# Refining a nanobody against a surface-adhesin protein E-like domain

The target was the surface-adhesin protein E-like domain-containing protein from Betaproteobacteria.

Target sequence: MLGIAVCLLAAPGWANGPWEVVLETPAEVVAVDRSSLRRDTHRVSFRERRSLRGGQLDAYSQRPLREVLVKRVIDCRTRRIATLSNAVFSNDDALVEHRAVHLSDAVWKSVRQDDPVFRQVCGGS

Starting nanobody, numbered sequentially: QVQLVESGGALVQPGGSLRLSCAASGFTVDTYFPRWYRQAPGKEREWVAGMLSFTTITSYEDSVKGRFTISRDDARNTVYLQMNSLKPEDTAVYYCNVLGGGEYWGQGTQVTVSS

Backbone model:
């Protein structure tokens, strides 16, 4: 059971503009853009930001990376999630990668009920 | 509880190819940074390759660049290491590692490159 510690990290007591931090790890800070939530029946689309921690991730690329912005959709009834697009930015603001797929081509995966992103997106409604 | 299981290690001749697999359970792999490490007899474990989740960005230790390729199959929740042009110095136990929300290791799979 991911208990109180994950919940405390996923529901911080301060607002950071439209981005709410839901998880911090040694590799990244994960936030959800609350203003981007769009519900269509059981499915909620939203933007997610993964702010990459310096030093630890520099070994993964030829450029120091700052963040990954993703658009995702969760089916809250079936607990399935798919990633629809990404944009990867370097520390010097260069767009290193941008990819998108049509929803009909998206790869759906199970997401745990205790997943901090799932809880933020599906738990409030 | 994330679990990682490596497979695909074998005895292979120099110049050969091998594909290692790391099957993850716990359904959180795409929130982590998959990596491969290896440990040769009498040496410390060393980083080999890594990738950044939700991207195509990959990175490699210099001695394996151009020969090894890390990849991911999101539908199967599996990370791969394609190893081409294998050399005797690639002989090691290869470990899958995932970082994010914790650090998780597999038990390793043996690769032996010998005539």
């Amino acid at each position: 059971m991911l208990g109180i510690a994950v919940c405390l990290l996923a529901a911080p007591g301060w607002a950071n503009g439209p981005w709410e931090v839901v998880l911090e790890t040694p590799a990244e800070v994960v936030a959800v853009d609350r203003s981007s939530l769009r519900r269509d029946t059981h499915r909620v689309s939203f933007r997610e930001r993964r702010s990459l921690r310096g030093g630890q991730l520099d070994a993964y690329s030829q450029r120091p990376l700052r963040e990954v912005l993703v658009k995702r959709v969760i089916d809250c009834r079936t607990r399935r999630i798919a990633t629809l697009s990404n944009a990867v930015f370097s520390n010097d603001d260069a767009l290193v990668e941008h990819r998108a797929v049509h929803l009909s081509d998206a790869v759906w995966k199970s997401v745990r009920q205790d997943d901090p992103v799932f809880r933020q997106v599906c738990g409030g409604s | 509880q994330v679990q990682l299981v490596e497979s695909g290690g074998a005895l292979v001749q120099p110049g050969g190819s091998l594909r290692l697999s790391c099957a993850a359970s716990g359904f959180t792999v795409d929130t982590y940074f998959p990596r491969w490490y290896r440990q040769a007899p009498g040496k410390e474990r060393e980083w080999v390759a890594g990738m950044l989740s939700f991207t195509t960005i990959t990175s490699y230790e210099d001695s394996v660049k151009g020969r090894f390729t890390i990849s991911r199959d999101d539908a199967r929740n599996t990370v791969y290491l394609q190893m081409n042009s294998l050399k005797p110095e690639d002989t090691a136990v290869y470990y899958c590692n995932v970082l994010g929300g914790g650090e998780y290791w597999g038990q390793g799979t043996q690769v032996t490159v010998s005539s």

All structures and binding changes described here were predicted by computation, not observed in experiments.

## Round 1: M51Y

Compared with the starting parent sequence, M51Y was predicted to reduce affinity sharply. Met51, in the binder's CDR2, had only grazed target Tyr60, and with tyrosine no reliable binding pose emerged. So slight a contact did not explain the loss.

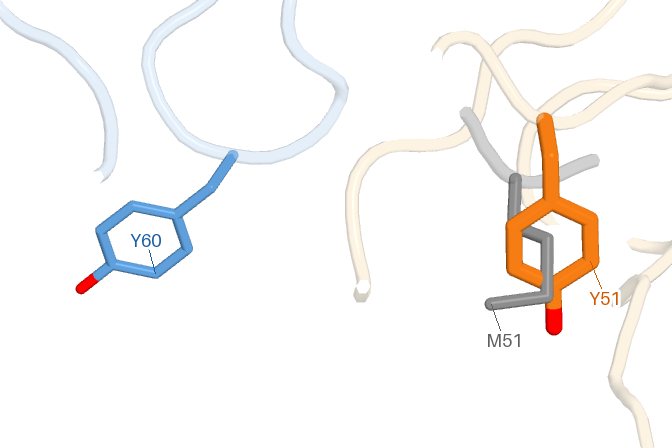
M51Y beside target Tyr60, with the old side chain gray, the new one orange and target residues blue. Here and below, any dashes link polar atoms that lie close in one sampled model; the text follows the consensus of the predictions, so the two can differ.

## Round 2: I57W

The predicted effect of I57W was a decrease in binding. Ile57 in CDR2 had rested against target Leu65, whereas the tryptophan variant could not be placed with confidence. The large indole may not have fitted there.

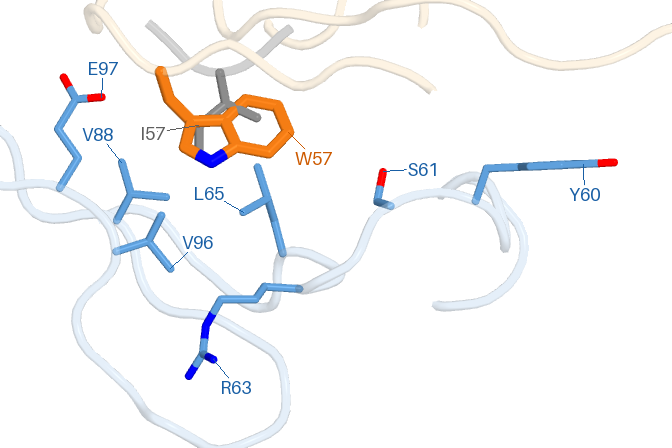
I57W among target residues including Leu65, Val88 and Glu97.

## Round 3: S59T

In modelled binding, S59T made the nanobody superior to the parent sequence, and it was kept. Ser59 in CDR2 had hydrogen-bonded to the backbone of target Ala59 and leaned on Tyr60. Threonine, with its extra methyl group, lay against target Gln56 and Leu57 instead.

The pose shifted, bringing binder Thr58 into a backbone-to-backbone hydrogen bond with target Ala59, while contacts with target Ala27 and Arg99 were lost. The benefit may have come from this wider resettling.

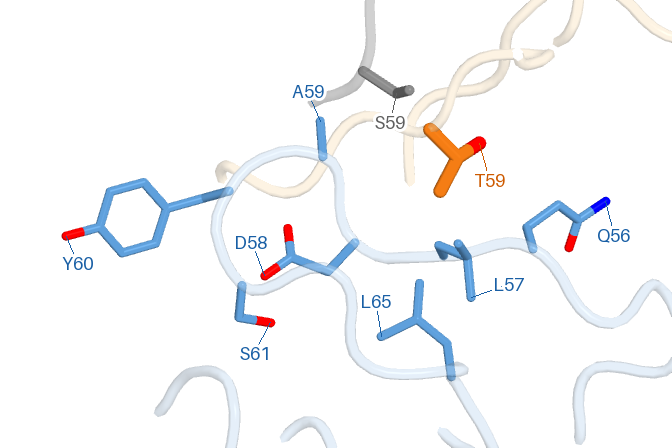
S59T with target Gln56, Leu57, Ala59 and Tyr60.

## Round 4: T28N

Carrying T28N, the nanobody was expected to bind more strongly, and it became the parent sequence. Asn28 in CDR1 retained threonine's contact with target Lys109 and added a hydrogen bond to the backbone of Ser110. The amide's longer reach probably helped, although the pose and other contacts also changed.

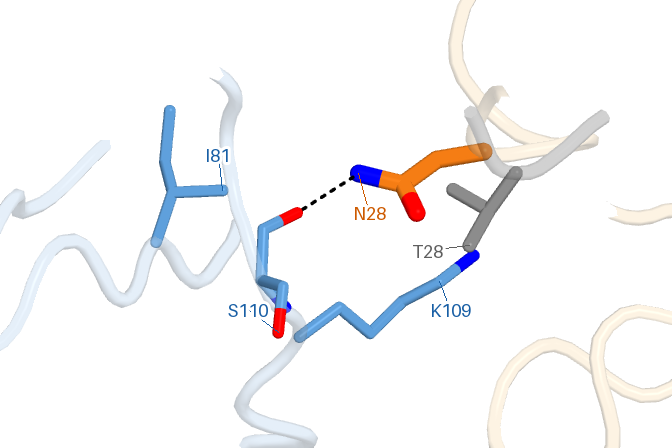
T28N with target Ile81, Lys109 and Ser110.

## Round 5: F54Y

Relative to the parent sequence, F54Y was predicted to lower affinity greatly. Phe54 in CDR2 had nestled against target Arg50, Val70 and Arg72, with a backbone hydrogen bond to Asn86. Tyrosine kept most of this but traded Arg50 for packing against Thr83 and Asn86. The pose moved, and binder Thr55 and Thr56 lost packing, suggesting that accommodating the hydroxyl displaced the loop.

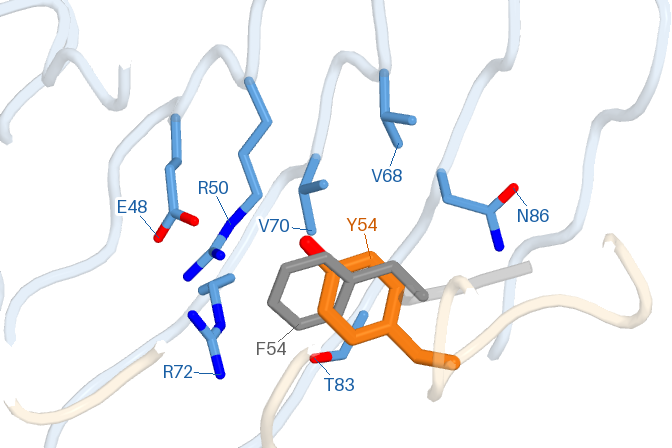
F54Y with target Arg50, Val70, Arg72, Thr83 and Asn86.

## Round 6: G101R

The computed binding change for G101R was negligible, so the parent sequence stayed. Gly101 in CDR3 had brushed target Thr25, while arginine reached target Leu23 and Pro116. These nonpolar partners offered nothing to its charge, which may be why the added contact brought no gain.

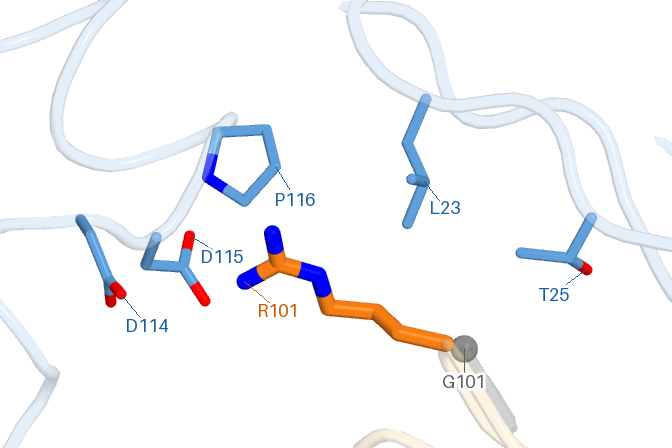
G101R with target Leu23, Thr25 and Pro116.

## Round 7: N28S

For predicted binding, N28S left the nanobody far inferior to the parent sequence. Serine still touched target Lys109 but lost the hydrogen bond to the Ser110 backbone. New polar contacts elsewhere, including a salt bridge from binder Asp74 to target Lys109, did not compensate. Both serine and threonine lacked the Ser110 bond, supporting it as asparagine's advantage.

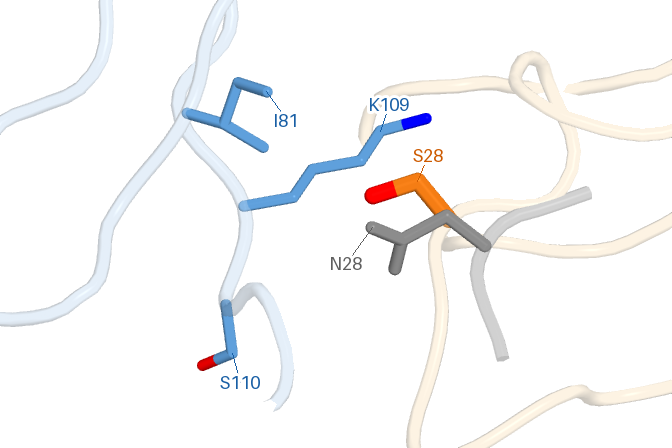
N28S with target Ile81, Lys109 and Ser110.

## Round 8: G26A

With G26A, the nanobody was modelled as a weaker binder than the parent sequence. Both residues at this CDR1 position only skimmed target Arg112, and the shifted pose gained contacts elsewhere, so the contacts did not explain the decline. The loop may have needed glycine's backbone freedom.

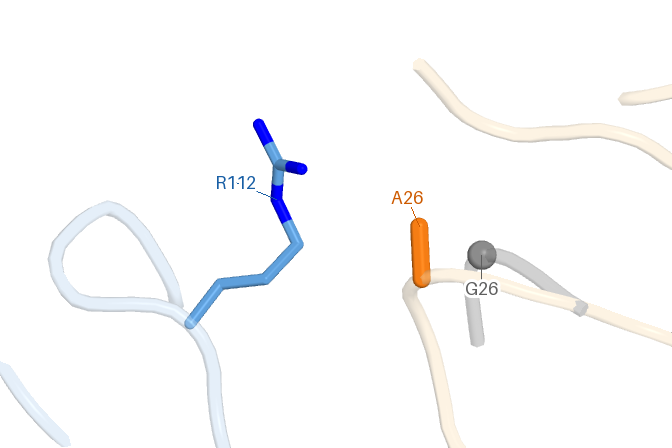
G26A beside target Arg112.

## Round 9: Y32F

Against the parent sequence, Y32F was predicted to weaken affinity substantially. Tyr32 in CDR1 had made slight contact with target Glu28, while phenylalanine settled against target Arg50. As the pose shifted, hydrogen bonds from binder Asn28 to target Ser110 and from binder Thr31 to target Arg50 disappeared. Removing the hydroxyl seemed to disturb the surrounding loop.

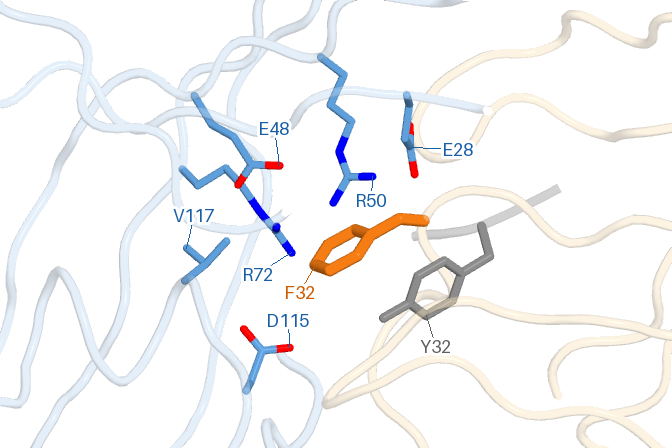
Y32F among target residues including Glu28, Arg50 and Asp115.

## Round 10: G100N

The modelled result of G100N was a drop in binding. Gly100 in CDR3 had lain just within reach of target Thr25, and asparagine found no lasting partner. The replacement perhaps restricted the backbone with nothing gained in return.

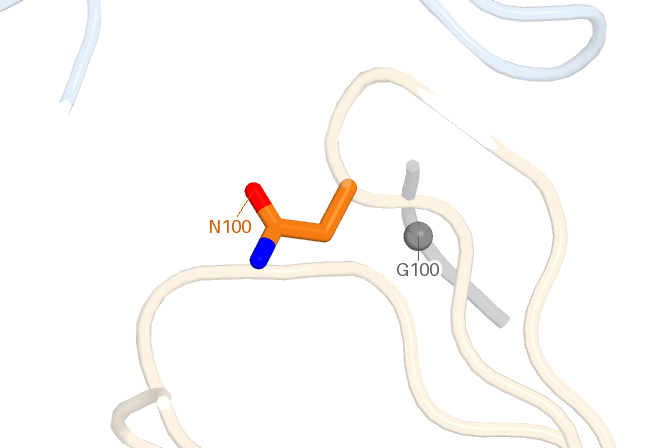
G100N, with no target residue close enough to draw.

## Round 11: T56S

In computed binding, T56S made the design much poorer than the parent sequence. Thr56 in CDR2 had hydrogen-bonded to target Glu97 through both backbone and side chain, and packed against Glu97 and Arg99. Serine preserved the bonds but lost the packing, and in the altered pose binder Ile57 left target Leu65. Threonine's methyl group apparently helped seat this stretch.

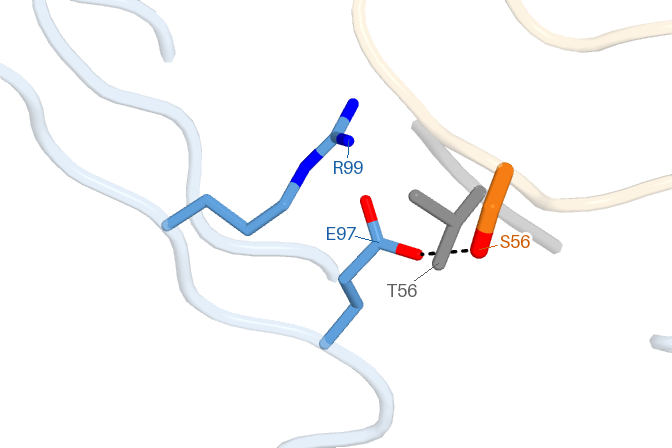
T56S with target Glu97 and Arg99.

## Round 12: G26Y

Bearing G26Y, the nanobody was expected to bind far more weakly than the parent sequence. Tyrosine pressed against target Arg112, which glycine had scarcely reached, but binder Phe33 lost contact with target Glu28. Together with the alanine result, this suggested that a side chain here unsettled CDR1.

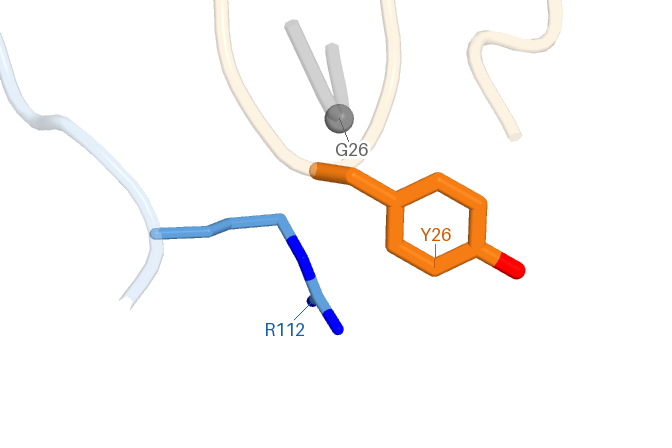
G26Y beside target Arg112.

## Round 13: D30E

Compared with the parent sequence, D30E was predicted to enhance affinity, and it was carried forward. Asp30 in CDR1, initially paired with target Arg72, by now formed a salt bridge with target Lys109. Glutamate kept that bridge and added a hydrogen bond to target Thr83. Its extra methylene probably let the same charge reach both partners.

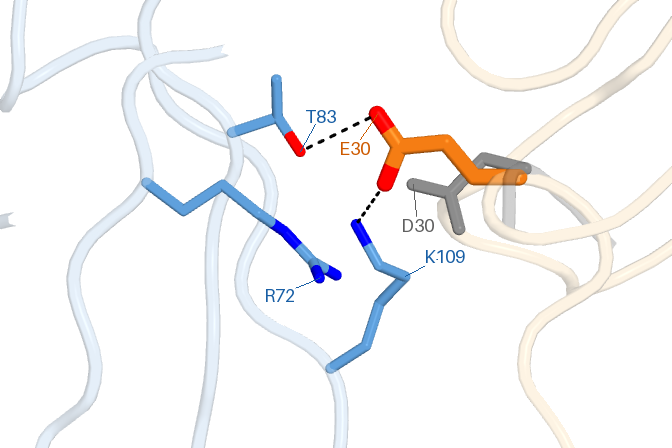
D30E with target Arg72, Thr83 and Lys109.

## Round 14: T55I

The predicted change for T55I was a large loss of binding. Thr55 in CDR2 had sat against target Val68 and Val88, but isoleucine yielded no trustworthy pose. Although valines generally suit a hydrophobic partner, this spot may have lacked room for a larger one.

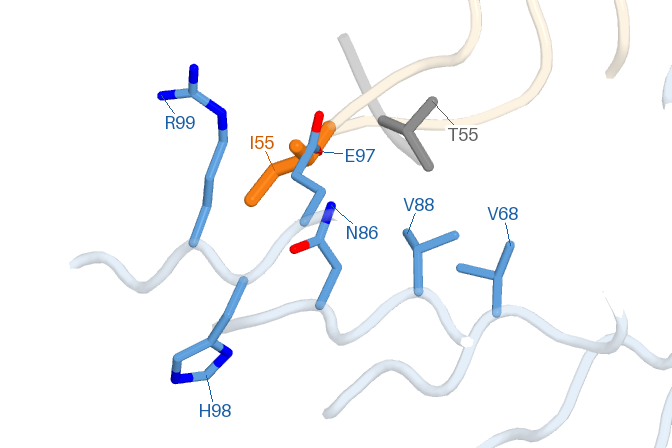
T55I laid onto the earlier design's pose, with target Val68, Asn86, Val88 and Glu97.

## Round 15: L52I

In modelled binding, L52I left the nanobody on par with the parent sequence and was not adopted. Leu52 in the binder's CDR2 had packed against target Leu52, Tyr60 and Val68. Isoleucine only lightly met target Leu52, Leu65 and Val68, while binder Leu99 gained contact with target Ala27, possibly offsetting the looser fit.

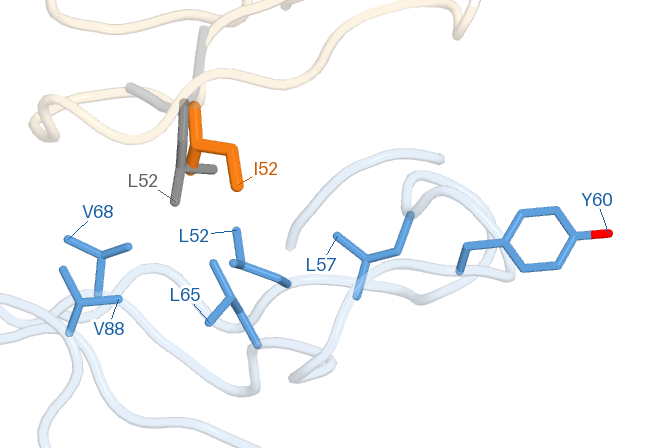
L52I with target Leu52, Tyr60, Leu65 and Val68.

## Round 16: G100K

Carrying G100K, the nanobody was predicted to be a weaker binder than the parent sequence. Lysine made no stable contact in place of glycine's faint one with target Thr25, and binder Thr59 lost its packing against target Ala59. As with asparagine, a side chain here seemed to bring only costs.

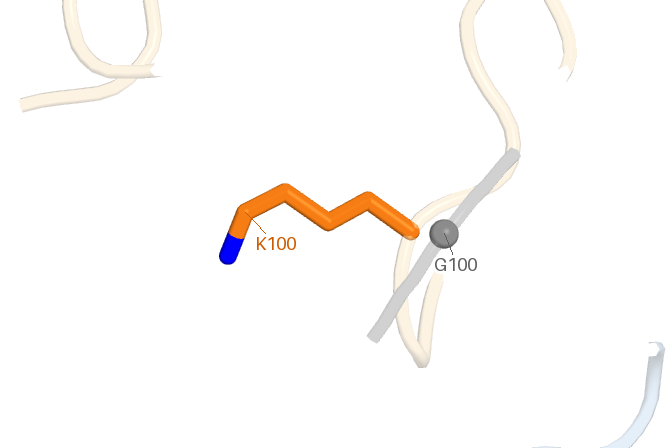
G100K, with no target residue near enough to show.

## What the predictions favored

The best design combined S59T, T28N and D30E. It had a confidently modelled interface and was predicted to bind far better than the starting nanobody.

Final sequence: QVQLVESGGALVQPGGSLRLSCAASGFNVETYFPRWYRQAPGKEREWVAGMLSFTTITTYEDSVKGRFTISRDDARNTVYLQMNSLKPEDTAVYYCNVLGGGEYWGQGTQVTVSS

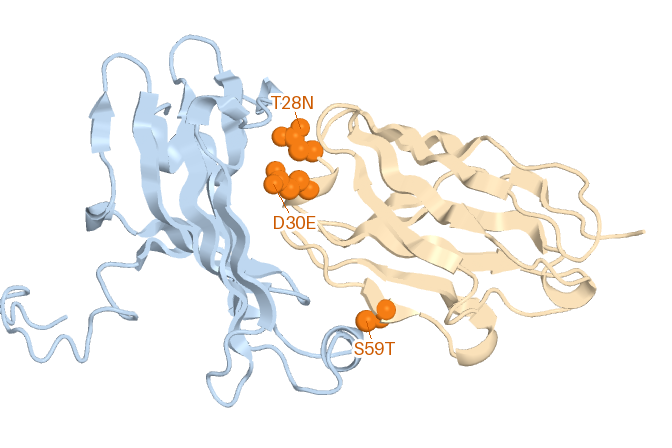
The final complex, with the target pale blue, the binder pale orange and the side chains from T28N, D30E and S59T as orange spheres.

CDR2 carried most of the packing. The predictions favored an aliphatic residue at binder position 52, phenylalanine at 54 against target Arg50, Val70 and Arg72, and isoleucine at 57 against target Leu65. They preferred threonine at 55 beside the target's valines, at 56 for both bonding to target Glu97 and packing against Arg99, and at 59, which finally rested on target Ala59 and Tyr60.

In CDR1, they favored polar side chains with sufficient reach: asparagine at 28 for the target's Ser110 backbone, and glutamate at 30 for its Lys109 and Thr83. Binder Thr31 added a backbone hydrogen bond to target Arg50, and binder Phe33 lay against target Ala27, Glu28 and Leu52.

The predictions argued against the bulkier residues tried at binder positions 51, 54, 55 and 57, against trimming Tyr32 or Thr56, and against replacing Gly26 or Gly100. Longer side chains in CDR3 brought no benefit. The modelled gains all came from modest adjustments to residues already touching the target.